# A minibinder against 6-phosphogluconolactonase

The target was 6-phosphogluconolactonase from Pentapetalae.

Target sequence: MLLGMGPDGHVASLFPTRSHRYEKKRWVTFITDSPKPPPPRITFTFPVINSASEIAMVITGAELAGATKIVLGGGGNPGSVPLPAAEVSAEGELTWFLDKDAASKL

Starting binder: LLSITFRFRRIDEDSDLLAVEQDGVVTIRTMDELVDLIKAQAVLIMNEEMEEEDEEDMKETFEEALESGAQVEVTLPAV

Predicted complex (target, then binder):
């Protein structure tokens, strides 16, 4: 499975500031107030995403460097909620593919 | 290529038909066709069949979204 990340560390439409990232039963959920336009969205949930055998995170551009550092570089604060991208796991292999700009703050 | 993005809405209030837009192209689908597309993608990712309760939950989610009256976006990861 190929997966991107937003500048805020969201994956799919599972945003840092929304409760939909905590869905544990439903395969899809409806978001009325997505911070990224358009606001109404349907997304796969973490139960679906994290059941994938292999996940490739494909991250390009300097705008993603800050979130990439937080997820991969240990930039998170103790006791704070991880970014959604930090909660991605694979049943098998999880690989991050970064360009030079996305990796620029590592 | 990283994801499949489309948007959908009812054609009108009395119709069970949906206008589905992807890459500037509009197609007409039933709710069952749209759910079958999302289900097929989920089954490929999870490598397991959807149970009847999970399919019912998915249909309820799509019906709730359509009640908003707005165009709804769906983004699926590429497999």
């Amino acid at each position: 499975m190929l997966l991107g990340m937003g500048p805020d560390g969201h994956v799919a439409s599972l945003f840092p500031t929304r409760s939909h990232r905590y869905e544990k039963k439903r395969w899809v959920t409806f978001i009325t107030d997505s911070p990224k336009p358009p606001p109404p969205r349907i997304t796969f949930t973490f139960p679906v995403i994290n059941s994938a055998s292999e996940i490739a995170m494909v991250i390009t551009g300097a705008e993603l460097a800050g979130a990439t550092k937080i997820v991969l570089g240990g930039g998170g604060n103790p006791g704070s909620v991880p970014l959604p991208a930090a909660e991605v796991s694979a049943e098998g292999e999880l690989t991050w593919f970064l360009d030079k700009d996305a990796a620029s703050k590592l | 290529l990283l994801s499949i993005t489309f948007r959908f809405r009812r054609i009108d209030e009395d119709s069970d038909l949906l206008a589905v837009e992807q890459d500037g192209v509009v197609t007409i689908r039933t709710m069952d066709e749209l759910v079958d597309l999302i289900k097929a993608q989920a089954v490929l990712i999870m490598n397991e069949e959807m149970e009847e309760e999970d399919e019912e939950d998915m249909k309820e989610t799509f019906e709730e979204a359509l009640e908003s009256g707005a165009q709804v976006e769906v983004t699926l990861p590429a497999v």

All structures and binding outcomes here were predicted by computer rather than measured.

## The binder's helices and the loop between them

Round 1 made the binder edit E49K, which was predicted to be tolerated, with no real change. Either side chain at this loop position only grazed target Trp27, which may explain why charge mattered little. The starting binder remained the template, the running best on which edits were made.

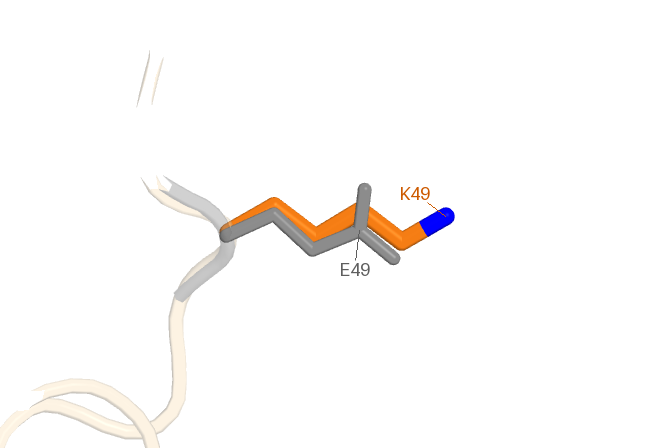
E49K, with the old side chain gray and the new one orange; target residues, blue in close-ups, are too distant to appear here. Here and below, any dashes link polar atoms that lie close in one sampled model; the text follows the consensus of the predictions, so the two can differ.

In round 2, S68T outperformed the template in silico and was kept. In helix 2, serine had hardly reached target Phe30, whereas threonine rested against it, probably because its extra methyl group offered the ring some nonpolar surface.

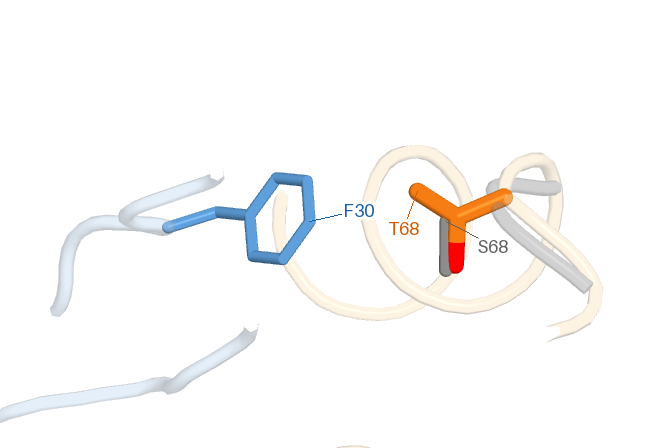
S68T beside target Phe30.

Round 3, Q41R, was favored by the calculation and also carried forward. Both side chains lay against target Phe44 from helix 1, and binder Glu53 lost its salt bridge to target Lys25. These contacts did not explain the gain.

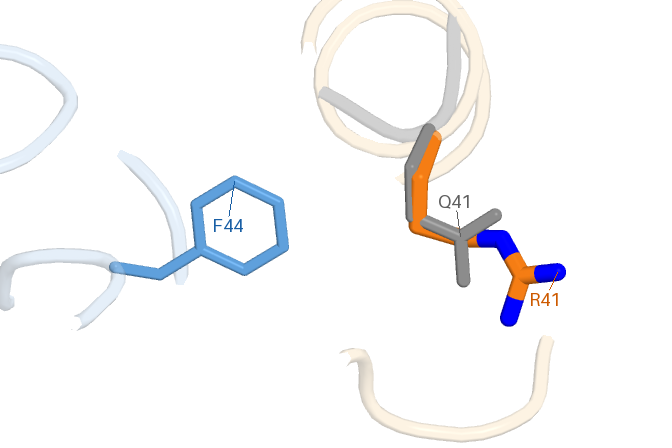
Q41R beside target Phe44.

Round 4 combined R41L, E60K and F62V and scored far below the template. Binder Leu41 still met target Phe44, and the smaller Val62 still met target Ile42. Reversing the charge at position 60 in helix 2 broke a salt bridge to target Arg26, although binder Asp57 formed one instead. No single edit could be blamed.

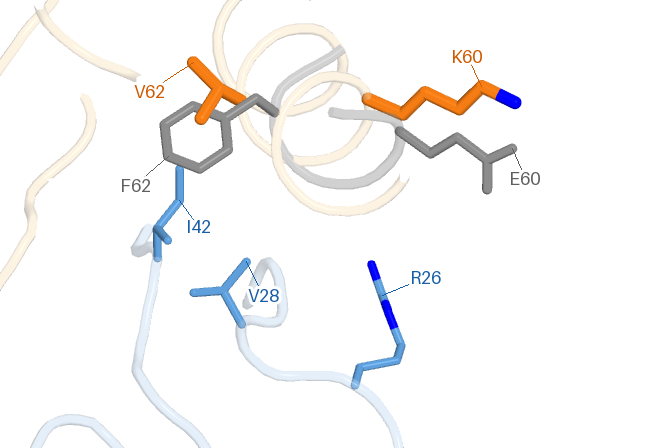
F62V and E60K with target Arg26, Val28 and Ile42.

The edit in round 5, I45R, was predicted to be severely damaging. From helix 1, Ile45 had nestled among target Met1, Phe44, Val48 and Ala52, but arginine reached only Met1. A long, charged side chain was presumably a poor match for this hydrophobic patch.

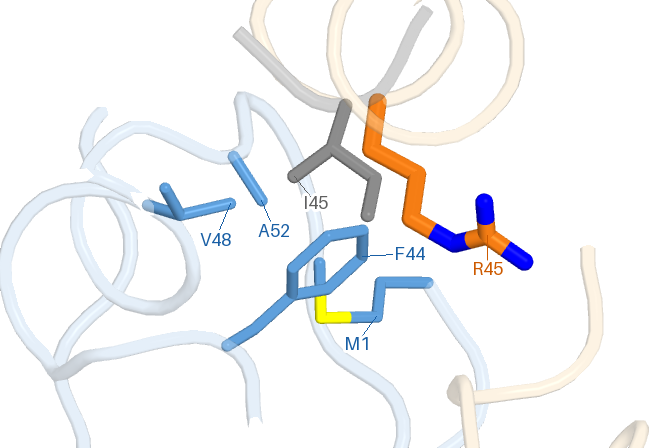
I45R with target Met1, Phe44, Val48 and Ala52.

In round 6, I45F, E64W and A65F together underperformed greatly in silico. The original residues had covered that patch and target Phe30 and Ile42. Bulky aromatics may have crowded the interface, but the binder could not be placed reliably, so the new contacts were unknown.

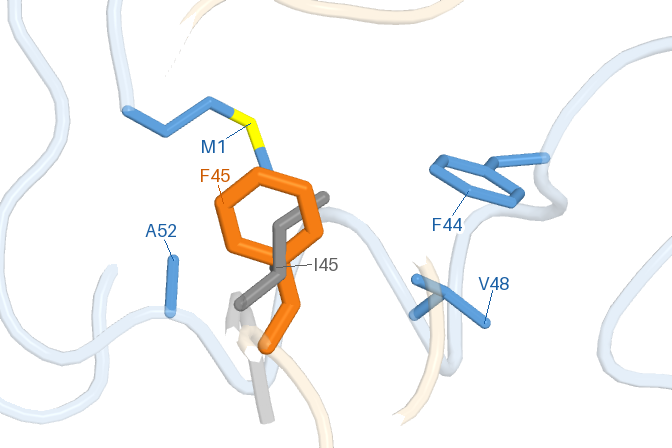
I45F with target Met1, Phe44, Val48 and Ala52.

Round 7 tried I45L, which was strongly disfavored. Leucine retained target Met1 and Phe44 but lost Val48 and Ala52. Because leucine and isoleucine are isomers that branch at different carbons, the result suggested that this patch required a particular shape as well as hydrophobicity.

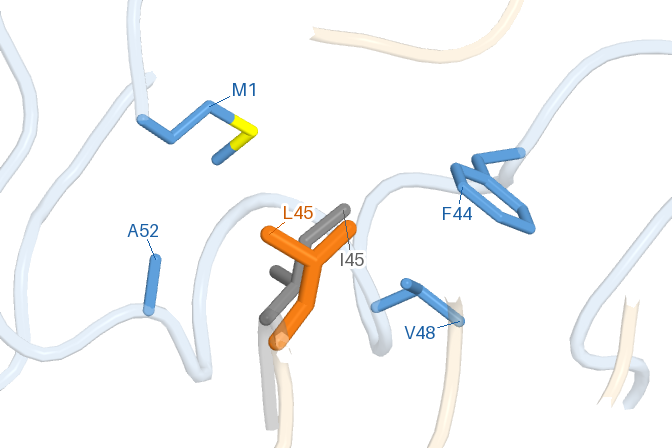
I45L with target Met1, Phe44, Val48 and Ala52.

With E48L, round 8 scored far below the template. The loop glutamate had only brushed target Trp27, while leucine settled against Trp27, Val48 and Ser51. However, binder Ile45 lost target Phe44 and Val48, and binder Arg41 also lost Phe44. The new contacts seemed to come at the expense of more valuable ones.

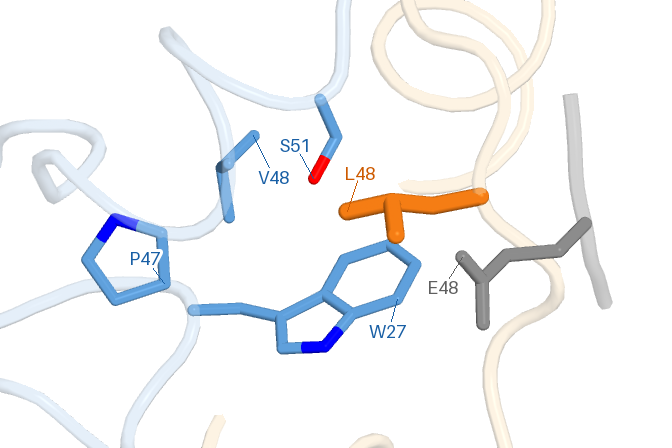
E48L with target Trp27, Pro47, Val48 and Ser51.

## Strand 4 and helix 1

Round 9 introduced E73Y, predicted to be highly damaging. In strand 4, Glu73 had lain against target Pro38 and Arg41, forming a salt bridge with the latter. Tyrosine preserved the Pro38 contact and the backbone hydrogen bonds to target Pro40 and Ile42, but no longer engaged the arginine, a likely source of the penalty.

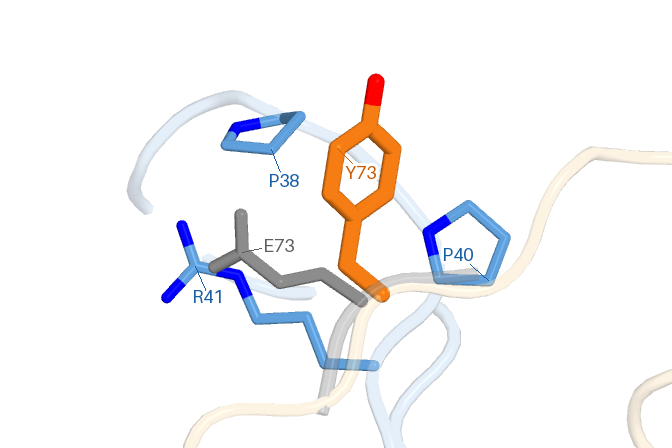
E73Y with target Pro38, Pro40 and Arg41.

The calculation heavily disfavored round 10, which joined A42W, E48I and V72E. Binder Ala42 had sat against target Trp27 and Phe44, Glu48 near Trp27, and Val72 along target Pro40, Arg41 and Ile42. No dependable arrangement of the complex emerged. Added bulk at 42 or a buried charge at 72 could have contributed, but neither was tested alone.

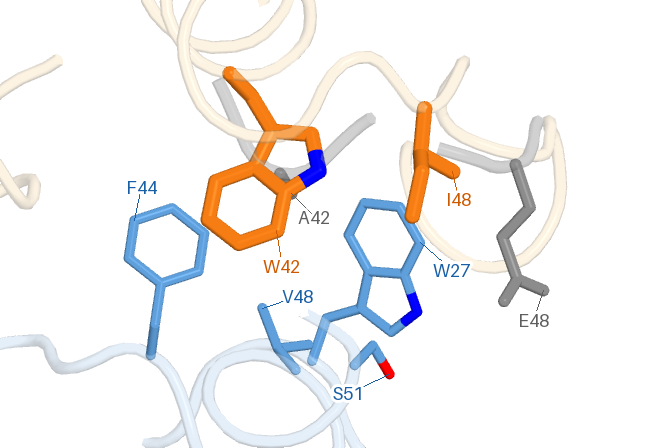
A42W and E48I with target Trp27, Phe44, Val48 and Ser51.

In round 11, E73N underperformed the template by a wide margin in silico. Like tyrosine, asparagine maintained the backbone pairing but lost target Arg41, and binder Val72 slipped away from target Pro40. Similar results from a large and a small side chain pointed to lost contacts more than crowding.

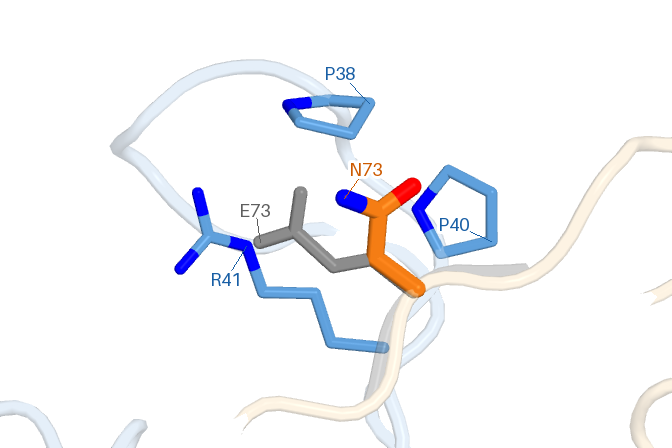
E73N with target Pro38, Pro40 and Arg41.

Round 12, I38V, was predicted to be advantageous and entered the template. Valine, also branched but one carbon smaller, preserved this helix 1 position's contact with target Phe44. It may have fitted more comfortably, though the contacts showed no clear reason.

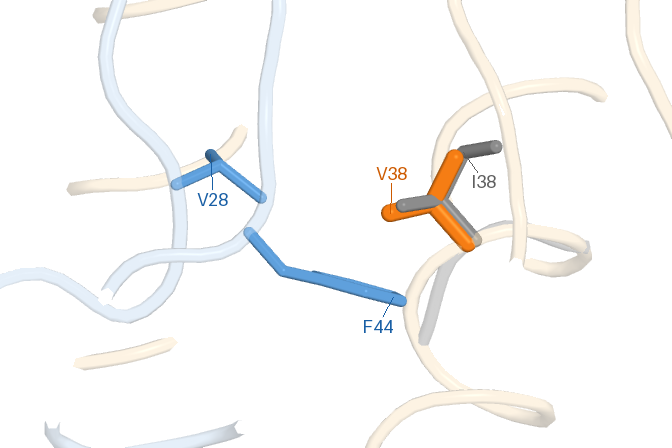
I38V with target Val28 and Phe44.

Together, D14G, E64Q and E73Q scored below the template in round 13. Loop position 14 had no lasting target contact before or after. Binder Gln64 drew back from target Phe30, and Gln73 lost target Arg41 while keeping the backbone pairing. Either loss, or glycine's flexibility, might have been responsible.

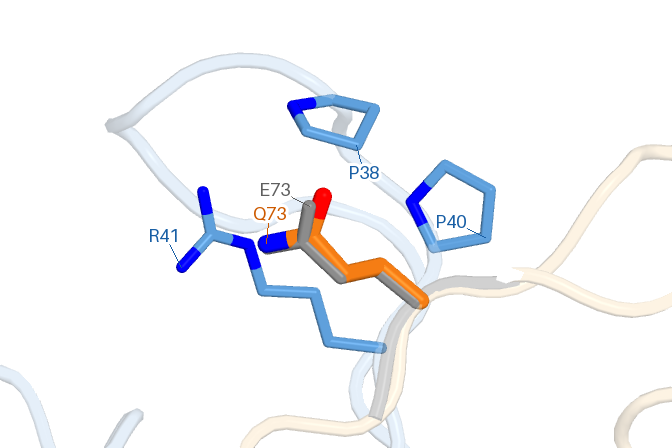
E73Q with target Pro38, Pro40 and Arg41.

Round 14 brought R7Y, I45R and E60D, a set strongly disfavored by the calculation. Position 7 in strand 1 still only skimmed target Pro38, and the shorter Asp60 lost the salt bridge to target Arg26. Binder Arg45 again held only target Met1 and, given round 5, was probably a major cause.

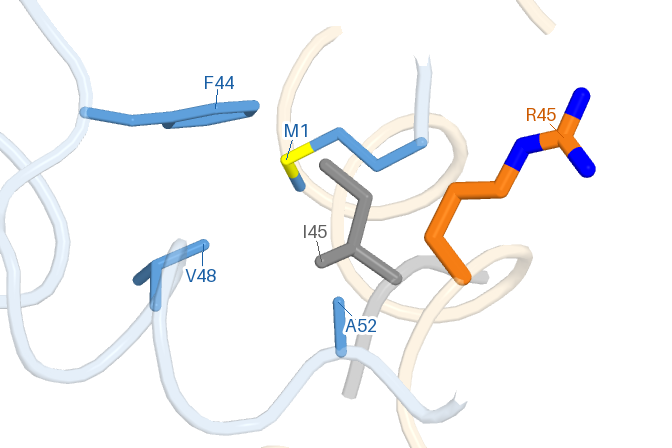
I45R with target Met1, Phe44, Val48 and Ala52.

In round 15, R7E, M46A and M50K were predicted to be very damaging. Binder Glu7 stayed marginal, and Lys50 kept the loop's contact with target Trp27. In helix 1, Met46 had spanned target Trp27, Val48 and Ser51, whereas alanine scarcely reached Ser51. That lost coverage was a plausible cause, though it was not isolated.

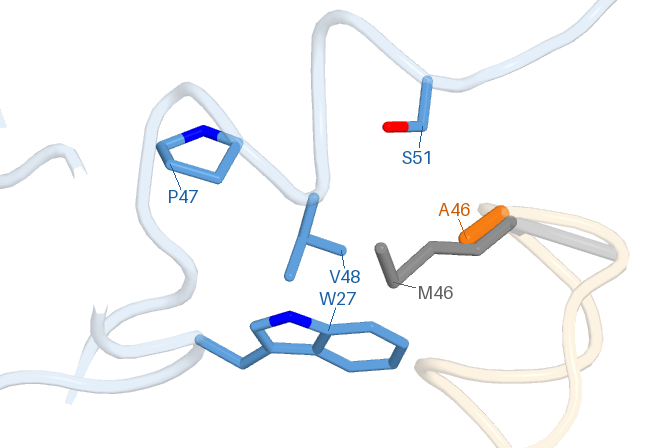
M46A with target Trp27, Pro47, Val48 and Ser51.

Round 16 combined E73Q, V74I and A78L, which scored above the template and were all kept. Binder Gln73 lacked the salt bridge but this time stayed against target Arg41. The larger Ile74 made firm contact with target Ile42, which valine had only grazed. Loop residue Leu78 retained the backbone hydrogen bond to target Leu2 but lost alanine's packing there, while the binder's own Leu2 gained target Leu2 and Val58. Better hydrophobic contact may have offset the lost charge pair, but the credit belonged to the set.

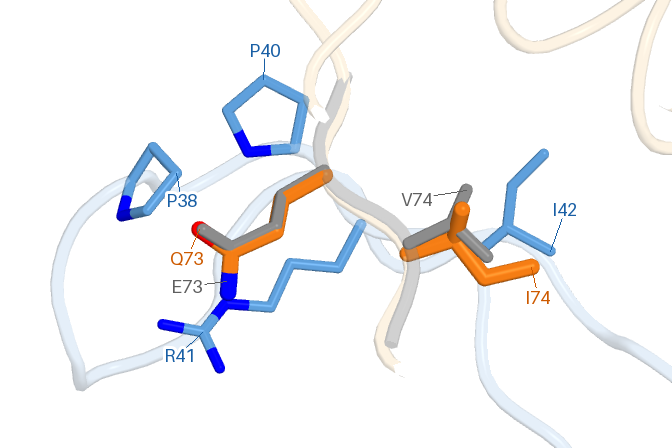
E73Q and V74I with target Pro38, Pro40, Arg41 and Ile42.

With M46E, Q71M and L76A, round 17 underperformed sharply in silico. Binder Glu46 kept methionine's partners and added a hydrogen bond to target Ser51, loop position 71 remained peripheral, and Ala76 in strand 4 still touched target Phe44. Binder Arg41 and Ile45, however, both lost Phe44. Charge beside nonpolar residues and thinner coverage of that ring may have outweighed the new bond.

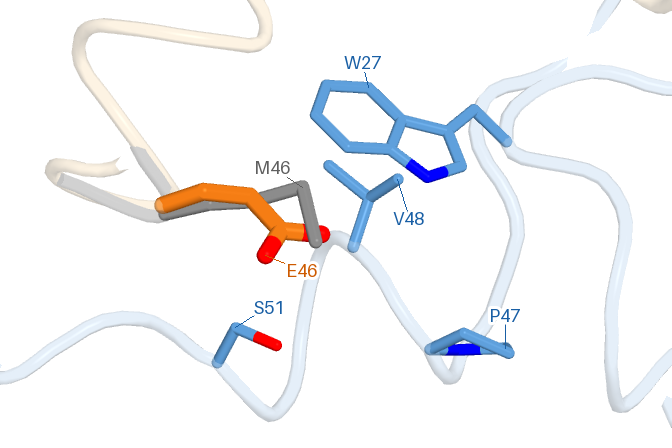
M46E with target Trp27, Pro47, Val48 and Ser51.

Round 18, Q73N, was disfavored by the calculation. Asparagine kept the backbone pairing and target Pro38 but lost target Arg41. Since both amides are neutral and differ by one methylene, reach appeared to matter here even without charge.

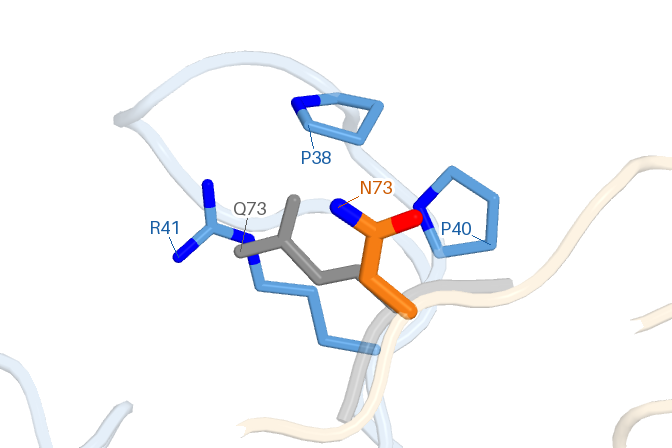
Q73N with target Pro38, Pro40 and Arg41.

## The whole interface

The best design came from round 16 and carried I38V, Q41R, S68T, E73Q, V74I and A78L. It far outperformed the starting binder in silico, with a confidently predicted interface.

Final binder: LLSITFRFRRIDEDSDLLAVEQDGVVTIRTMDELVDLVKARAVLIMNEEMEEEDEEDMKETFEEALETGAQVQITLPLV

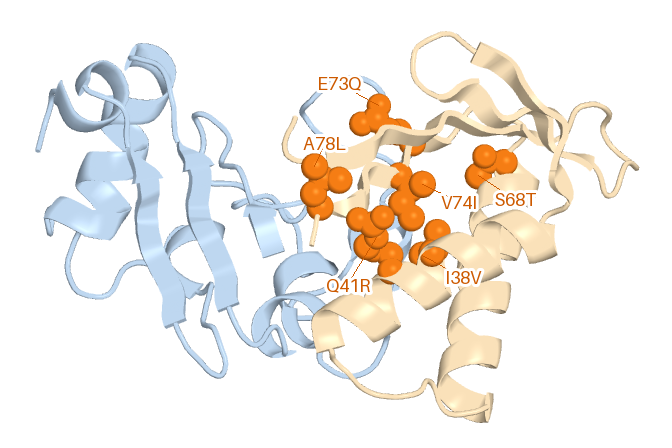
The final complex, with the target pale blue, the binder pale orange and side chains that differ from the start as orange spheres.

The predictions favored closely fitted nonpolar side chains in binder helix 1: isoleucine at 45 against target Met1, Phe44, Val48 and Ala52, valine at 38 and, on evidence from combined edits, alanine at 42 and methionine at 46. Arginine was preferred to glutamine at binder position 41. In helix 2, they favored threonine at 68 against target Phe30, and possibly glutamate at 60 opposite target Arg26. Strand 4 did best paired with the backbone of target Pro40 and Ile42, with branched hydrophobic residues at 72 and 74 and a side chain at 73 able to lie along target Arg41, either glutamate or, in the final context, glutamine.

The predictions argued against arginine or even leucine at binder position 45, leucine at 48, tyrosine or asparagine at 73, and combinations that put bulky aromatics in place of interface alanines or shortened or charged Met46.